# Antibody Fv variants against a Lachnospiraceae core-binding domain

The target is a core-binding (CB) domain-containing protein from Lachnospiraceae.

Target sequence: MNEHLSAFVGYLTDKEKSKSTIESYTRYVKKFLKYVDGNEITKELVMQYRELLERKGSAYSTINLILISINCYFLILEFDLKITD

Starting Fv, numbered sequentially along each chain: VH: EVQLQESGPSLVKPSQTLSLTCSVTGDSVTSTKWSWIRKFPGNKLEYMGYIRKSGSTYYHPSLKSRISITRDTSKNQHYLQLSSVTTEDTATYYCANGNLAYWGEGTLVTVSA VL: DIVLTQSPATLSVTPGDSVSLSCRASQSIDMFLHWYQQKSHESPRLLIKYISTLESGIPSRFSGSGSGTDFTLSINSVETEDFGMYFCQQSDEDPPTFGGGTKLEIK

The predicted pose of the binder on its target:
Amino acid sequence: MNEHLSAFVGYLTDKEKSKSTIESYTRYVKKFLKYVDGNEITKELVMQYRELLERKGSAYSTINLILISINCYFLILEFDLKITD
Amino acid sequence: EVQLQESGPSLVKPSQTLSLTCSVTGDSVTSTKWSWIRKFPGNKLEYMGYIRKSGSTYYHPSLKSRISITRDTSKNQHYLQLSSVTTEDTATYYCANGNLAYWGEGTLVTVSA
Amino acid sequence: DIVLTQSPATLSVTPGDSVSLSCRASQSIDMFLHWYQQKSHESPRLLIKYISTLESGIPSRFSGSGSGTDFTLSINSVETEDFGMYFCQQSDEDPPTFGGGTKLEIK
């Protein structure tokens, strides 16, 4: 189950992201996967998650980083996902 | 619509194993995770554990040595077993779906000599 | 384990009053805070998920707010069917935990 997170971290390390960037992106993806709670990941689910982040008052720049992290994670997993911001 | 119903004995003697069944209609026991929660006298709720879509389980650390959560996909049921019960295990037991949006009616289990 | 502390323990009100129930977490639980209602002889009923998202079928007089460690369930103009127990629950870390509850009762 968490081997996908390990692959994600490996990808970020191979792209020479800083330790702090890797930690932040990994934390963002972990929180999103907790929200998913094992359900099928769809565009609708990601959009609902974005709406939650907006409603709780997360800064726009933080929301954008979270969505970037989620999109990066799915590209590595080759999921067919479209995220618009 | 998802419906859940607990069944099992209402009285269990100390040192015995408490066995409960949750029957699920309107959804599959493999579609999401399924949970067991209990409510003690005095309104304290305790999340006991769950079984994931994959069939793997999570158990509350205080119960890990005594608890088993299993399922039967052909009967669309999941089960709780709690071994070596004491009077401290007297509670109302609920099954619920993964996001706790649907709960069974609950069943009071009394542990008494 | 994450401890959720609800206050007050009991809240006595007249129908029509507006009320707020507090839930405080022992550490940040981000958005993973949910609210349940439990009336006498009934199962818990999910009201609000992820701080502020109203569950389908729940009246709009219920709302949730907060962030991090401090969360509030608000009921605008309490109705007679609203009396009962209210629990917060966190799903940020295992084991999921519940607060001790707030009893909403008629004055």

All structures and effects described here are computational predictions, and none has been confirmed by experiment.

## Heavy-chain Lys33Tyr

Heavy-chain Lys33Tyr leaves predicted binding essentially unchanged, so the starting design remains the current lead. In CDR-H1, Lys33 forms a salt bridge with Asp37 in a target loop, whereas tyrosine only grazes that residue. This charge pair appears to contribute little.

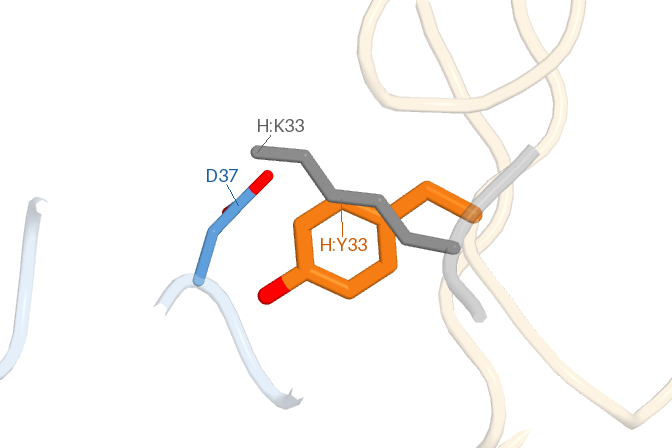
Heavy-chain Lys33Tyr near target Asp37, with the old side chain in gray, the new one in orange and the target in blue. Throughout, dashed lines are the polar contacts of just the one model drawn; a bond that most other predictions lack is treated as absent in the text.

## Light-chain Ile51Met

Light-chain Ile51Met gives a predicted gain and becomes the current lead. Isoleucine at this CDR-L2 position has no consistent contact with the target, but methionine rests against target Lys56. Its longer, flexible side chain probably reaches the hydrocarbon portion of the lysine.

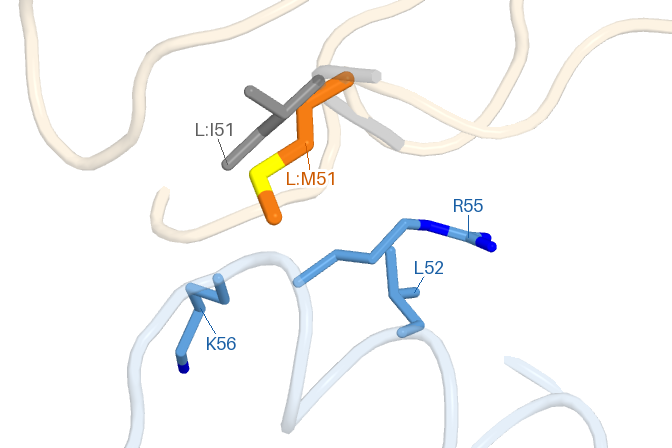
Light-chain Ile51Met with target Leu52, Arg55 and Lys56.

## Heavy-chain Asn99Ser + light-chain Met31Ile + Glu93Asp

The variant combining heavy-chain Asn99Ser with light-chain Met31Ile + Glu93Asp is a better predicted binder, and all three substitutions are carried forward. In CDR-L1, Met31 contacts target Tyr49, Leu52 and Leu53. Ile31 keeps the first two, gives up Leu53 and adds Tyr35 and Lys56. Heavy-chain residue 99 in CDR-H3 still only skims target Asp37, and light-chain Asp93 in CDR-L3 picks up a marginal contact with target Lys34.

Elsewhere, light-chain Met51 gains contact with target Arg55 and light-chain Tyr50 loses target Leu52. Hydrogen bonds from heavy-chain Lys53 to the target Gly38 backbone and from light-chain Thr53 to target Arg55 also disappear. Better nonpolar packing may outweigh these losses, but this variant cannot separate the three contributions.

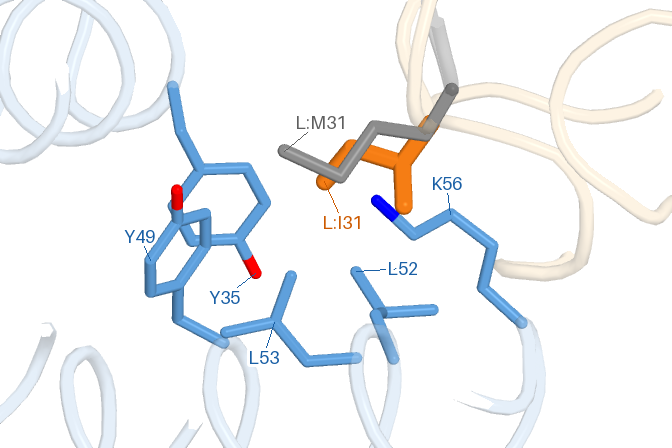
Light-chain Met31Ile with target Tyr35, Tyr49, Leu52, Leu53 and Lys56.

## Light-chain Ile29Val

The predicted effect of light-chain Ile29Val is neutral, and it is not adopted. Neither side chain at this CDR-L1 position engages the target consistently. The neighboring Asp30 gains a contact with target Lys31, without evident benefit.

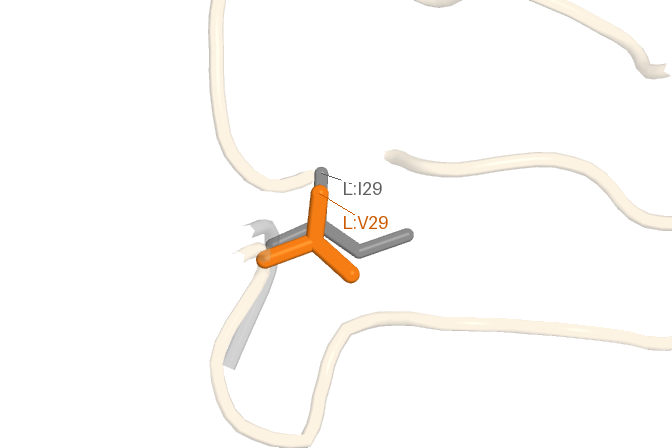
Light-chain Ile29Val, with no target residue near enough to show.

## Light-chain Phe32Tyr

Light-chain Phe32Tyr is expected to reduce affinity and is set aside. Phe32 in CDR-L1 lies against target Lys31, Lys34 and Tyr35. Tyrosine keeps these contacts and adds a hydrogen bond to the Lys31 backbone, so the contacts alone do not explain the loss. Burying the hydroxyl may cost more than the bond returns.

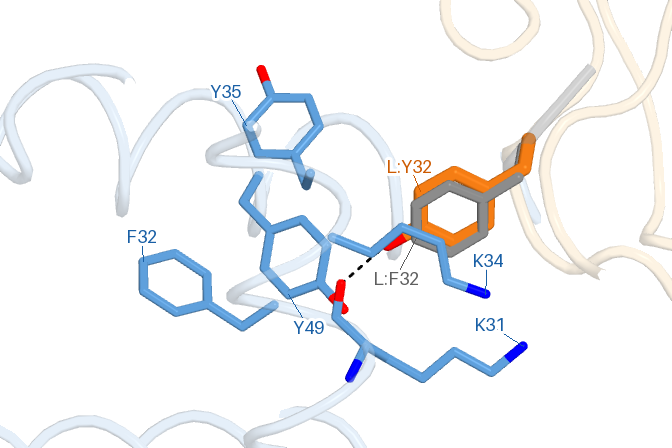
Light-chain Phe32Tyr with target Lys31, Phe32, Lys34, Tyr35 and Tyr49.

## Heavy-chain Thr32Gln

With heavy-chain Thr32Gln the modelled interaction gets stronger, and this variant becomes the current lead. Neither threonine nor glutamine at this CDR-H1 position makes a stable contact with the target, which leaves the gain unexplained.

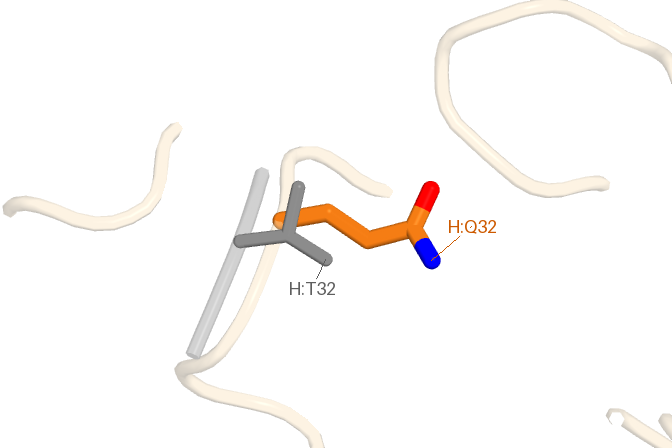
Heavy-chain Thr32Gln, with no target residue within drawing range.

## Light-chain Ile31Met

Reverting light-chain Ile31 to methionine causes a large predicted loss, so isoleucine stays. Met31 retains target Tyr49, Leu52 and Lys56 but trades Tyr35 for Leu53. In the light chain, Met51 also loses target Leu52 and Arg55, and Ser52 loses its hydrogen bond to Arg55. Tyr50 regains target Leu52 and heavy-chain Lys33 regains its salt bridge, but these do not compensate.

This reversion isolates one substitution from the earlier triple. It suggests that the compact, branched isoleucine both fits the nonpolar patch and lets CDR-L2 settle against the target.

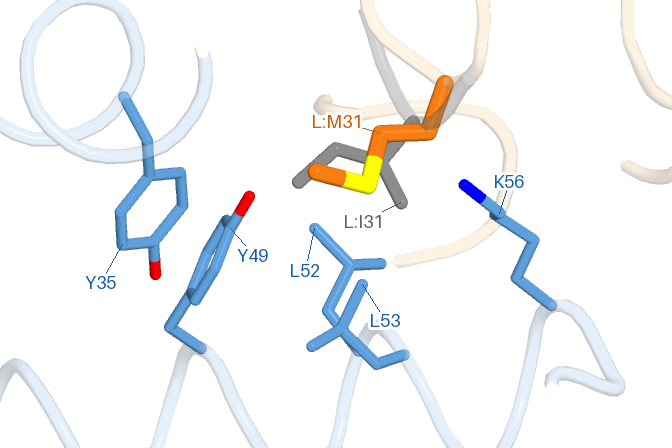
Light-chain Ile31Met with target Tyr35, Tyr49, Leu52, Leu53 and Lys56.

## Light-chain Tyr50Phe

Light-chain Tyr50Phe is about as good a predicted binder as the current lead, which is retained. Either ring at this CDR-L2 position sits against target Tyr35, so the hydroxyl appears dispensable.

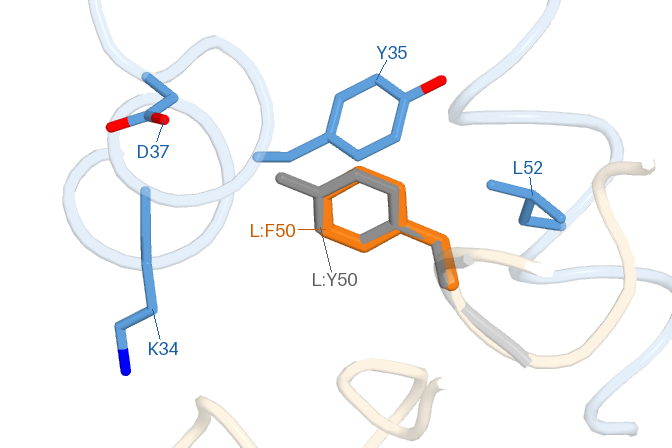
Light-chain Tyr50Phe with target Lys34, Tyr35, Asp37 and Leu52.

## Light-chain Ile31Val + Met51Ile + Ser52Thr

The predicted effect of light-chain Ile31Val + Met51Ile + Ser52Thr is strongly negative, and the variant is dropped. It yields no reliable binding geometry. In the current lead, Ile31 fills the patch around target Tyr35, Tyr49 and Leu52, Met51 spans target Leu52, Arg55 and Lys56, and Ser52 hydrogen-bonds to Arg55. Shortening the first two side chains while enlarging the third may spoil this fit, though their individual shares are unresolved.

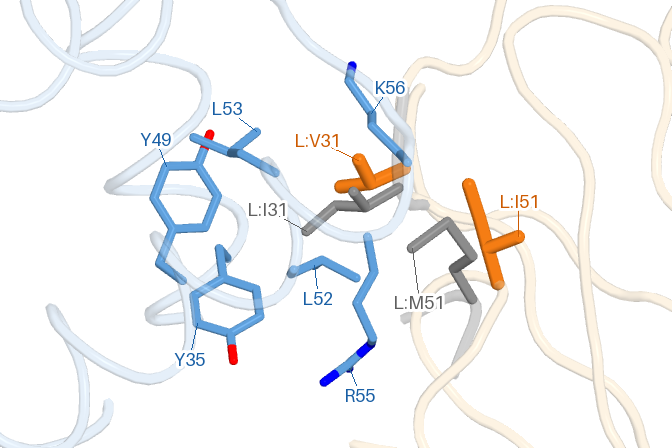
Light-chain Ile31Val and Met51Ile with target Tyr35, Tyr49, Leu52, Leu53, Arg55 and Lys56.

## Light-chain Asp92Gln

Light-chain Asp92Gln is expected to reduce affinity sharply and is not kept. Asp92 in CDR-L3 forms salt bridges with target Lys31 and Lys34, along with a backbone hydrogen bond to Lys34. With the longer, uncharged glutamine, the Fv cannot be placed with confidence. The short carboxylate probably anchors the loop at this lysine pair.

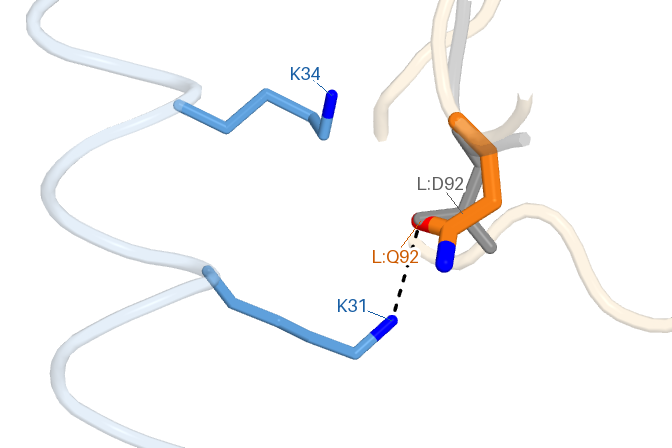
Light-chain Asp92Gln with target Lys31 and Lys34.

## Light-chain Asp30Lys + Tyr50Ser + Ser52Asn

Light-chain Asp30Lys + Tyr50Ser + Ser52Asn makes a much poorer predicted binder, and the current lead stands. No dependable complex emerges. The variant puts a positive charge where Asp30 pairs with target Lys56, removes the ring beside target Tyr35 and enlarges the hydrogen-bond partner of target Arg55. Any of these changes could contribute.

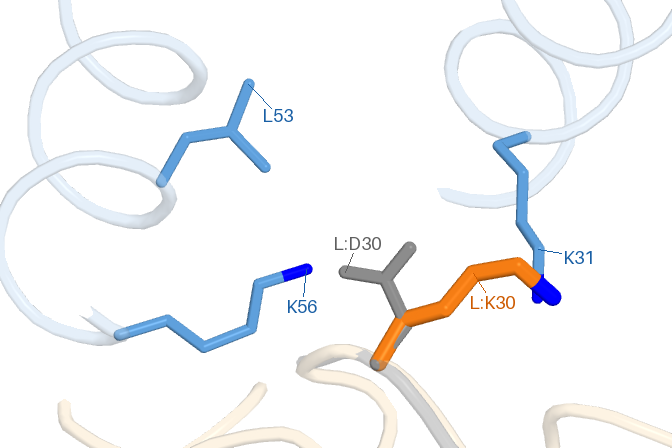
Light-chain Asp30Lys, overlaid on the earlier design's pose, with target Lys31, Leu53 and Lys56.

## Heavy-chain Ser99Ala + light-chain Asp30Thr + Phe32Leu

Heavy-chain Ser99Ala with light-chain Asp30Thr + Phe32Leu produces a large predicted loss and is discarded. The binding mode becomes uncertain. Threonine cannot reproduce the Asp30 salt bridge to target Lys56, and leucine lacks the flat face that Phe32 presents to target Lys31, Lys34 and Tyr35. These seem likelier causes than the change at Ser99, which only brushes target Asp37, but none is tested alone.

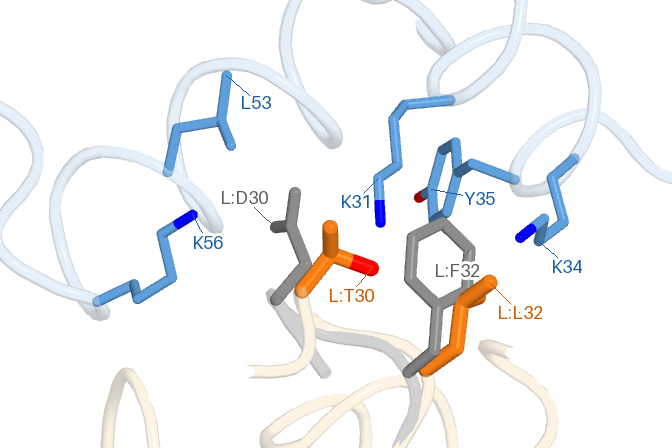
Light-chain Phe32Leu and Asp30Thr, overlaid on the earlier design's pose, with target Lys31, Lys34, Tyr35, Leu53 and Lys56.

## Light-chain Ile31Tyr

With light-chain Ile31Tyr the modelled interaction gets far weaker, so Ile31 is kept. The variant has no well-defined placement on the target. A rigid phenol ring is probably too bulky for the space that isoleucine occupies among target Tyr35, Tyr49, Leu52 and Lys56. Together with the methionine result, this suggests that shape matters here as well as hydrophobicity.

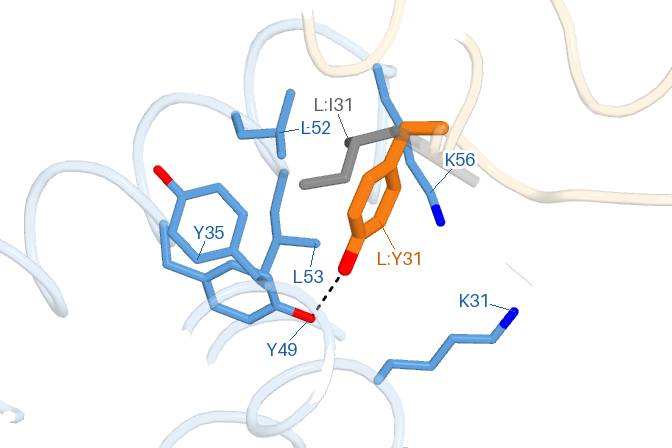
Light-chain Ile31Tyr with target Lys31, Tyr35, Tyr49, Leu52, Leu53 and Lys56.

## Light-chain Ser52Thr

Light-chain Ser52Thr has a strongly negative predicted effect and is not carried forward. Threonine preserves the hydrogen bond to target Arg55, but the Fv shifts. Light-chain Ile31 loses target Tyr35, and light-chain Met51 loses target Leu52 and Arg55. The added methyl group may be hard to accommodate, which would make this substitution a plausible contributor to the loss with Ile31Val + Met51Ile + Ser52Thr.

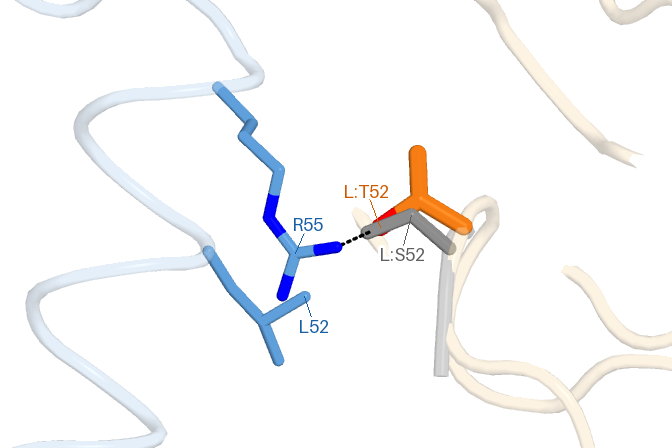
Light-chain Ser52Thr with target Leu52 and Arg55.

## Heavy-chain Gln32Ser + light-chain Ile29Val + Met51Ile

The variant with heavy-chain Gln32Ser and light-chain Ile29Val + Met51Ile is a far poorer predicted binder and does not replace the current lead. Light-chain Ile51 touches only target Lys56, giving up the Leu52 and Arg55 contacts of methionine, and light-chain Ile31 also loses target Leu52. The heavy-chain Lys33 salt bridge and the contact between light-chain Tyr50 and target Leu52 return, again without compensating.

The other two substituted positions stay clear of the target. Ile29Val is neutral alone, but heavy-chain Gln32 and light-chain Met51 each gave a predicted gain, so removing either could matter.

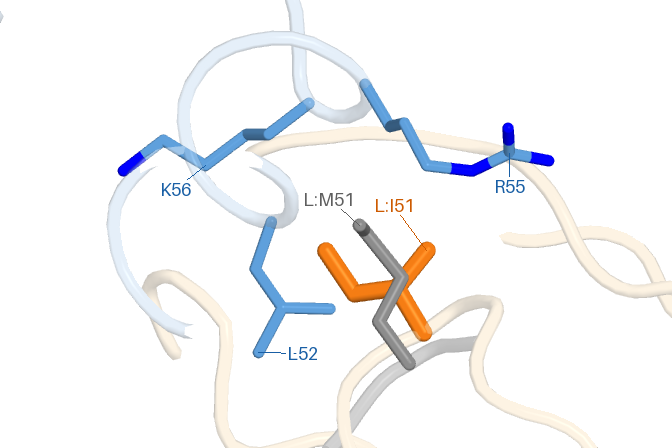
Light-chain Met51Ile with target Leu52, Arg55 and Lys56.

## Heavy-chain Ser99Arg + light-chain Asp30Glu + Asp92Glu

Heavy-chain Ser99Arg with light-chain Asp30Glu + Asp92Glu is expected to reduce affinity greatly and is set aside. No credible docking arrangement is found, although both acidic charges are preserved. The longer glutamates may misalign the salt bridges to target Lys56, Lys31 and Lys34. The bulky arginine, replacing a serine at the edge of target Asp37, could also be responsible.

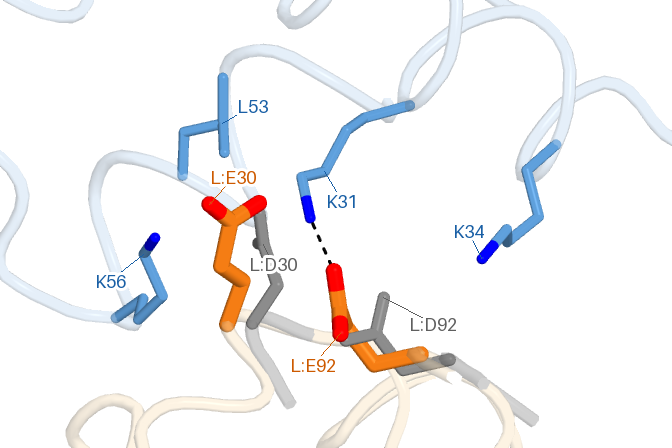
Light-chain Asp30Glu and Asp92Glu with target Lys31, Lys34, Leu53 and Lys56.

## Light-chain Asp30Glu + Ile31Tyr + Ser91Val

A large predicted loss follows light-chain Asp30Glu + Ile31Tyr + Ser91Val, leaving the current lead in place. The complex is again poorly defined. Ile31Tyr has this effect alone, so the variant says little about lengthening the acid facing target Lys56 or replacing Ser91, which lies at the fringe of target Lys34.

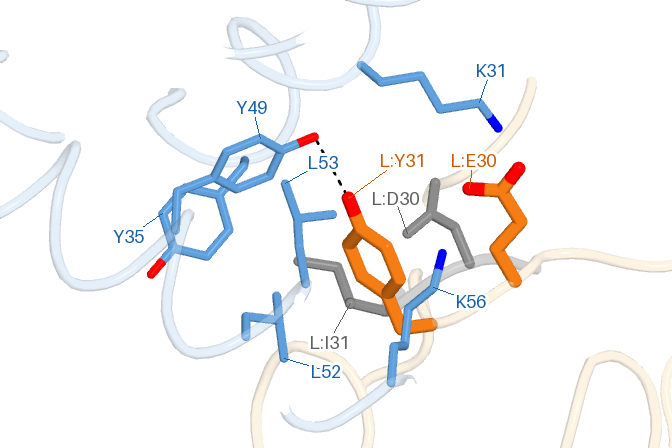
Light-chain Ile31Tyr and Asp30Glu with target Lys31, Tyr35, Tyr49, Leu52, Leu53 and Lys56.

## Light-chain Ser91Gly

Light-chain Ser91Gly makes no appreciable predicted difference and is not adopted. Serine and glycine at this CDR-L3 position both make only slight contact with target Lys34, so the side chain appears to add little.

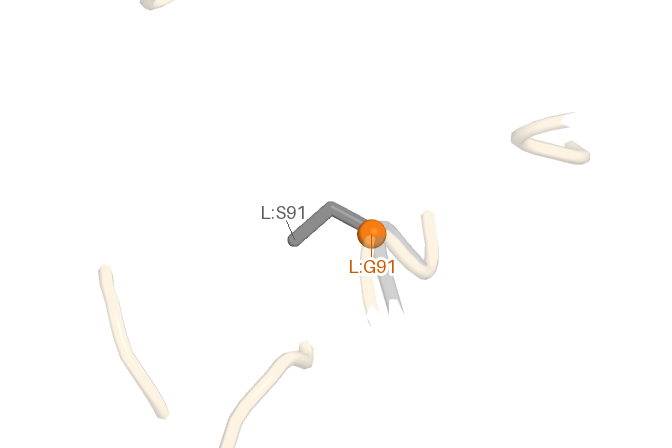
Light-chain Ser91Gly, with no target residue close enough to draw.

## Final design and interface requirements

The best design carries heavy-chain Thr32Gln + Asn99Ser and light-chain Met31Ile + Ile51Met + Glu93Asp. It is a far better predicted binder than the starting Fv, and its interface is modelled with moderate confidence.

Final sequence: VH: EVQLQESGPSLVKPSQTLSLTCSVTGDSVTSQKWSWIRKFPGNKLEYMGYIRKSGSTYYHPSLKSRISITRDTSKNQHYLQLSSVTTEDTATYYCANGSLAYWGEGTLVTVSA VL: DIVLTQSPATLSVTPGDSVSLSCRASQSIDIFLHWYQQKSHESPRLLIKYMSTLESGIPSRFSGSGSGTDFTLSINSVETEDFGMYFCQQSDDDPPTFGGGTKLEIK

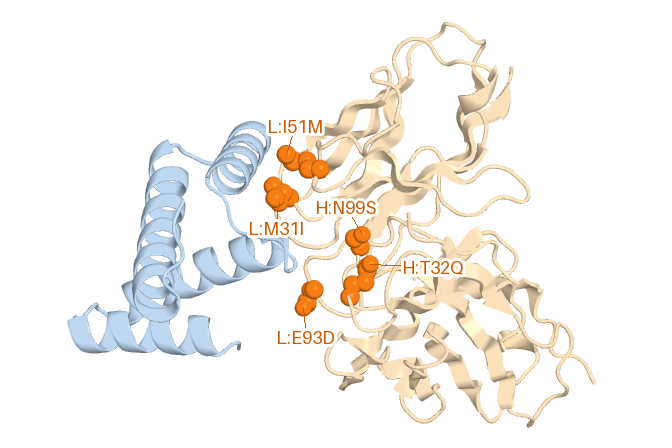
The final complex, with the target in pale blue, the Fv in pale orange and side chains that differ from the start as orange spheres.

The predictions favor a light-chain interface that covers the target's helical patch of Tyr35, Tyr49 and Leu52 and pairs acids with the flanking lysines. On the light chain, they favor branched, medium-sized Ile31 in that patch and flexible Met51 across target Leu52, Arg55 and Lys56. Phenylalanine is preferred at light-chain position 32, while either tyrosine or phenylalanine serves at 50, and the small Ser52 suits hydrogen bonding to target Arg55. Light-chain Asp92 meets target Lys31 and Lys34, and Asp30 meets target Lys56, although substitutions at 30 are tested only in combination. Heavy-chain Gln32 is favored for reasons the contacts do not reveal.

The predictions argue against methionine or tyrosine at light-chain position 31, a ring hydroxyl at 32, extra bulk at 52 and replacing the acid at 92 with glutamine. Contacts with the target's Asp37 loop appear dispensable, and an added or preserved hydrogen bond does not by itself ensure a better predicted binder.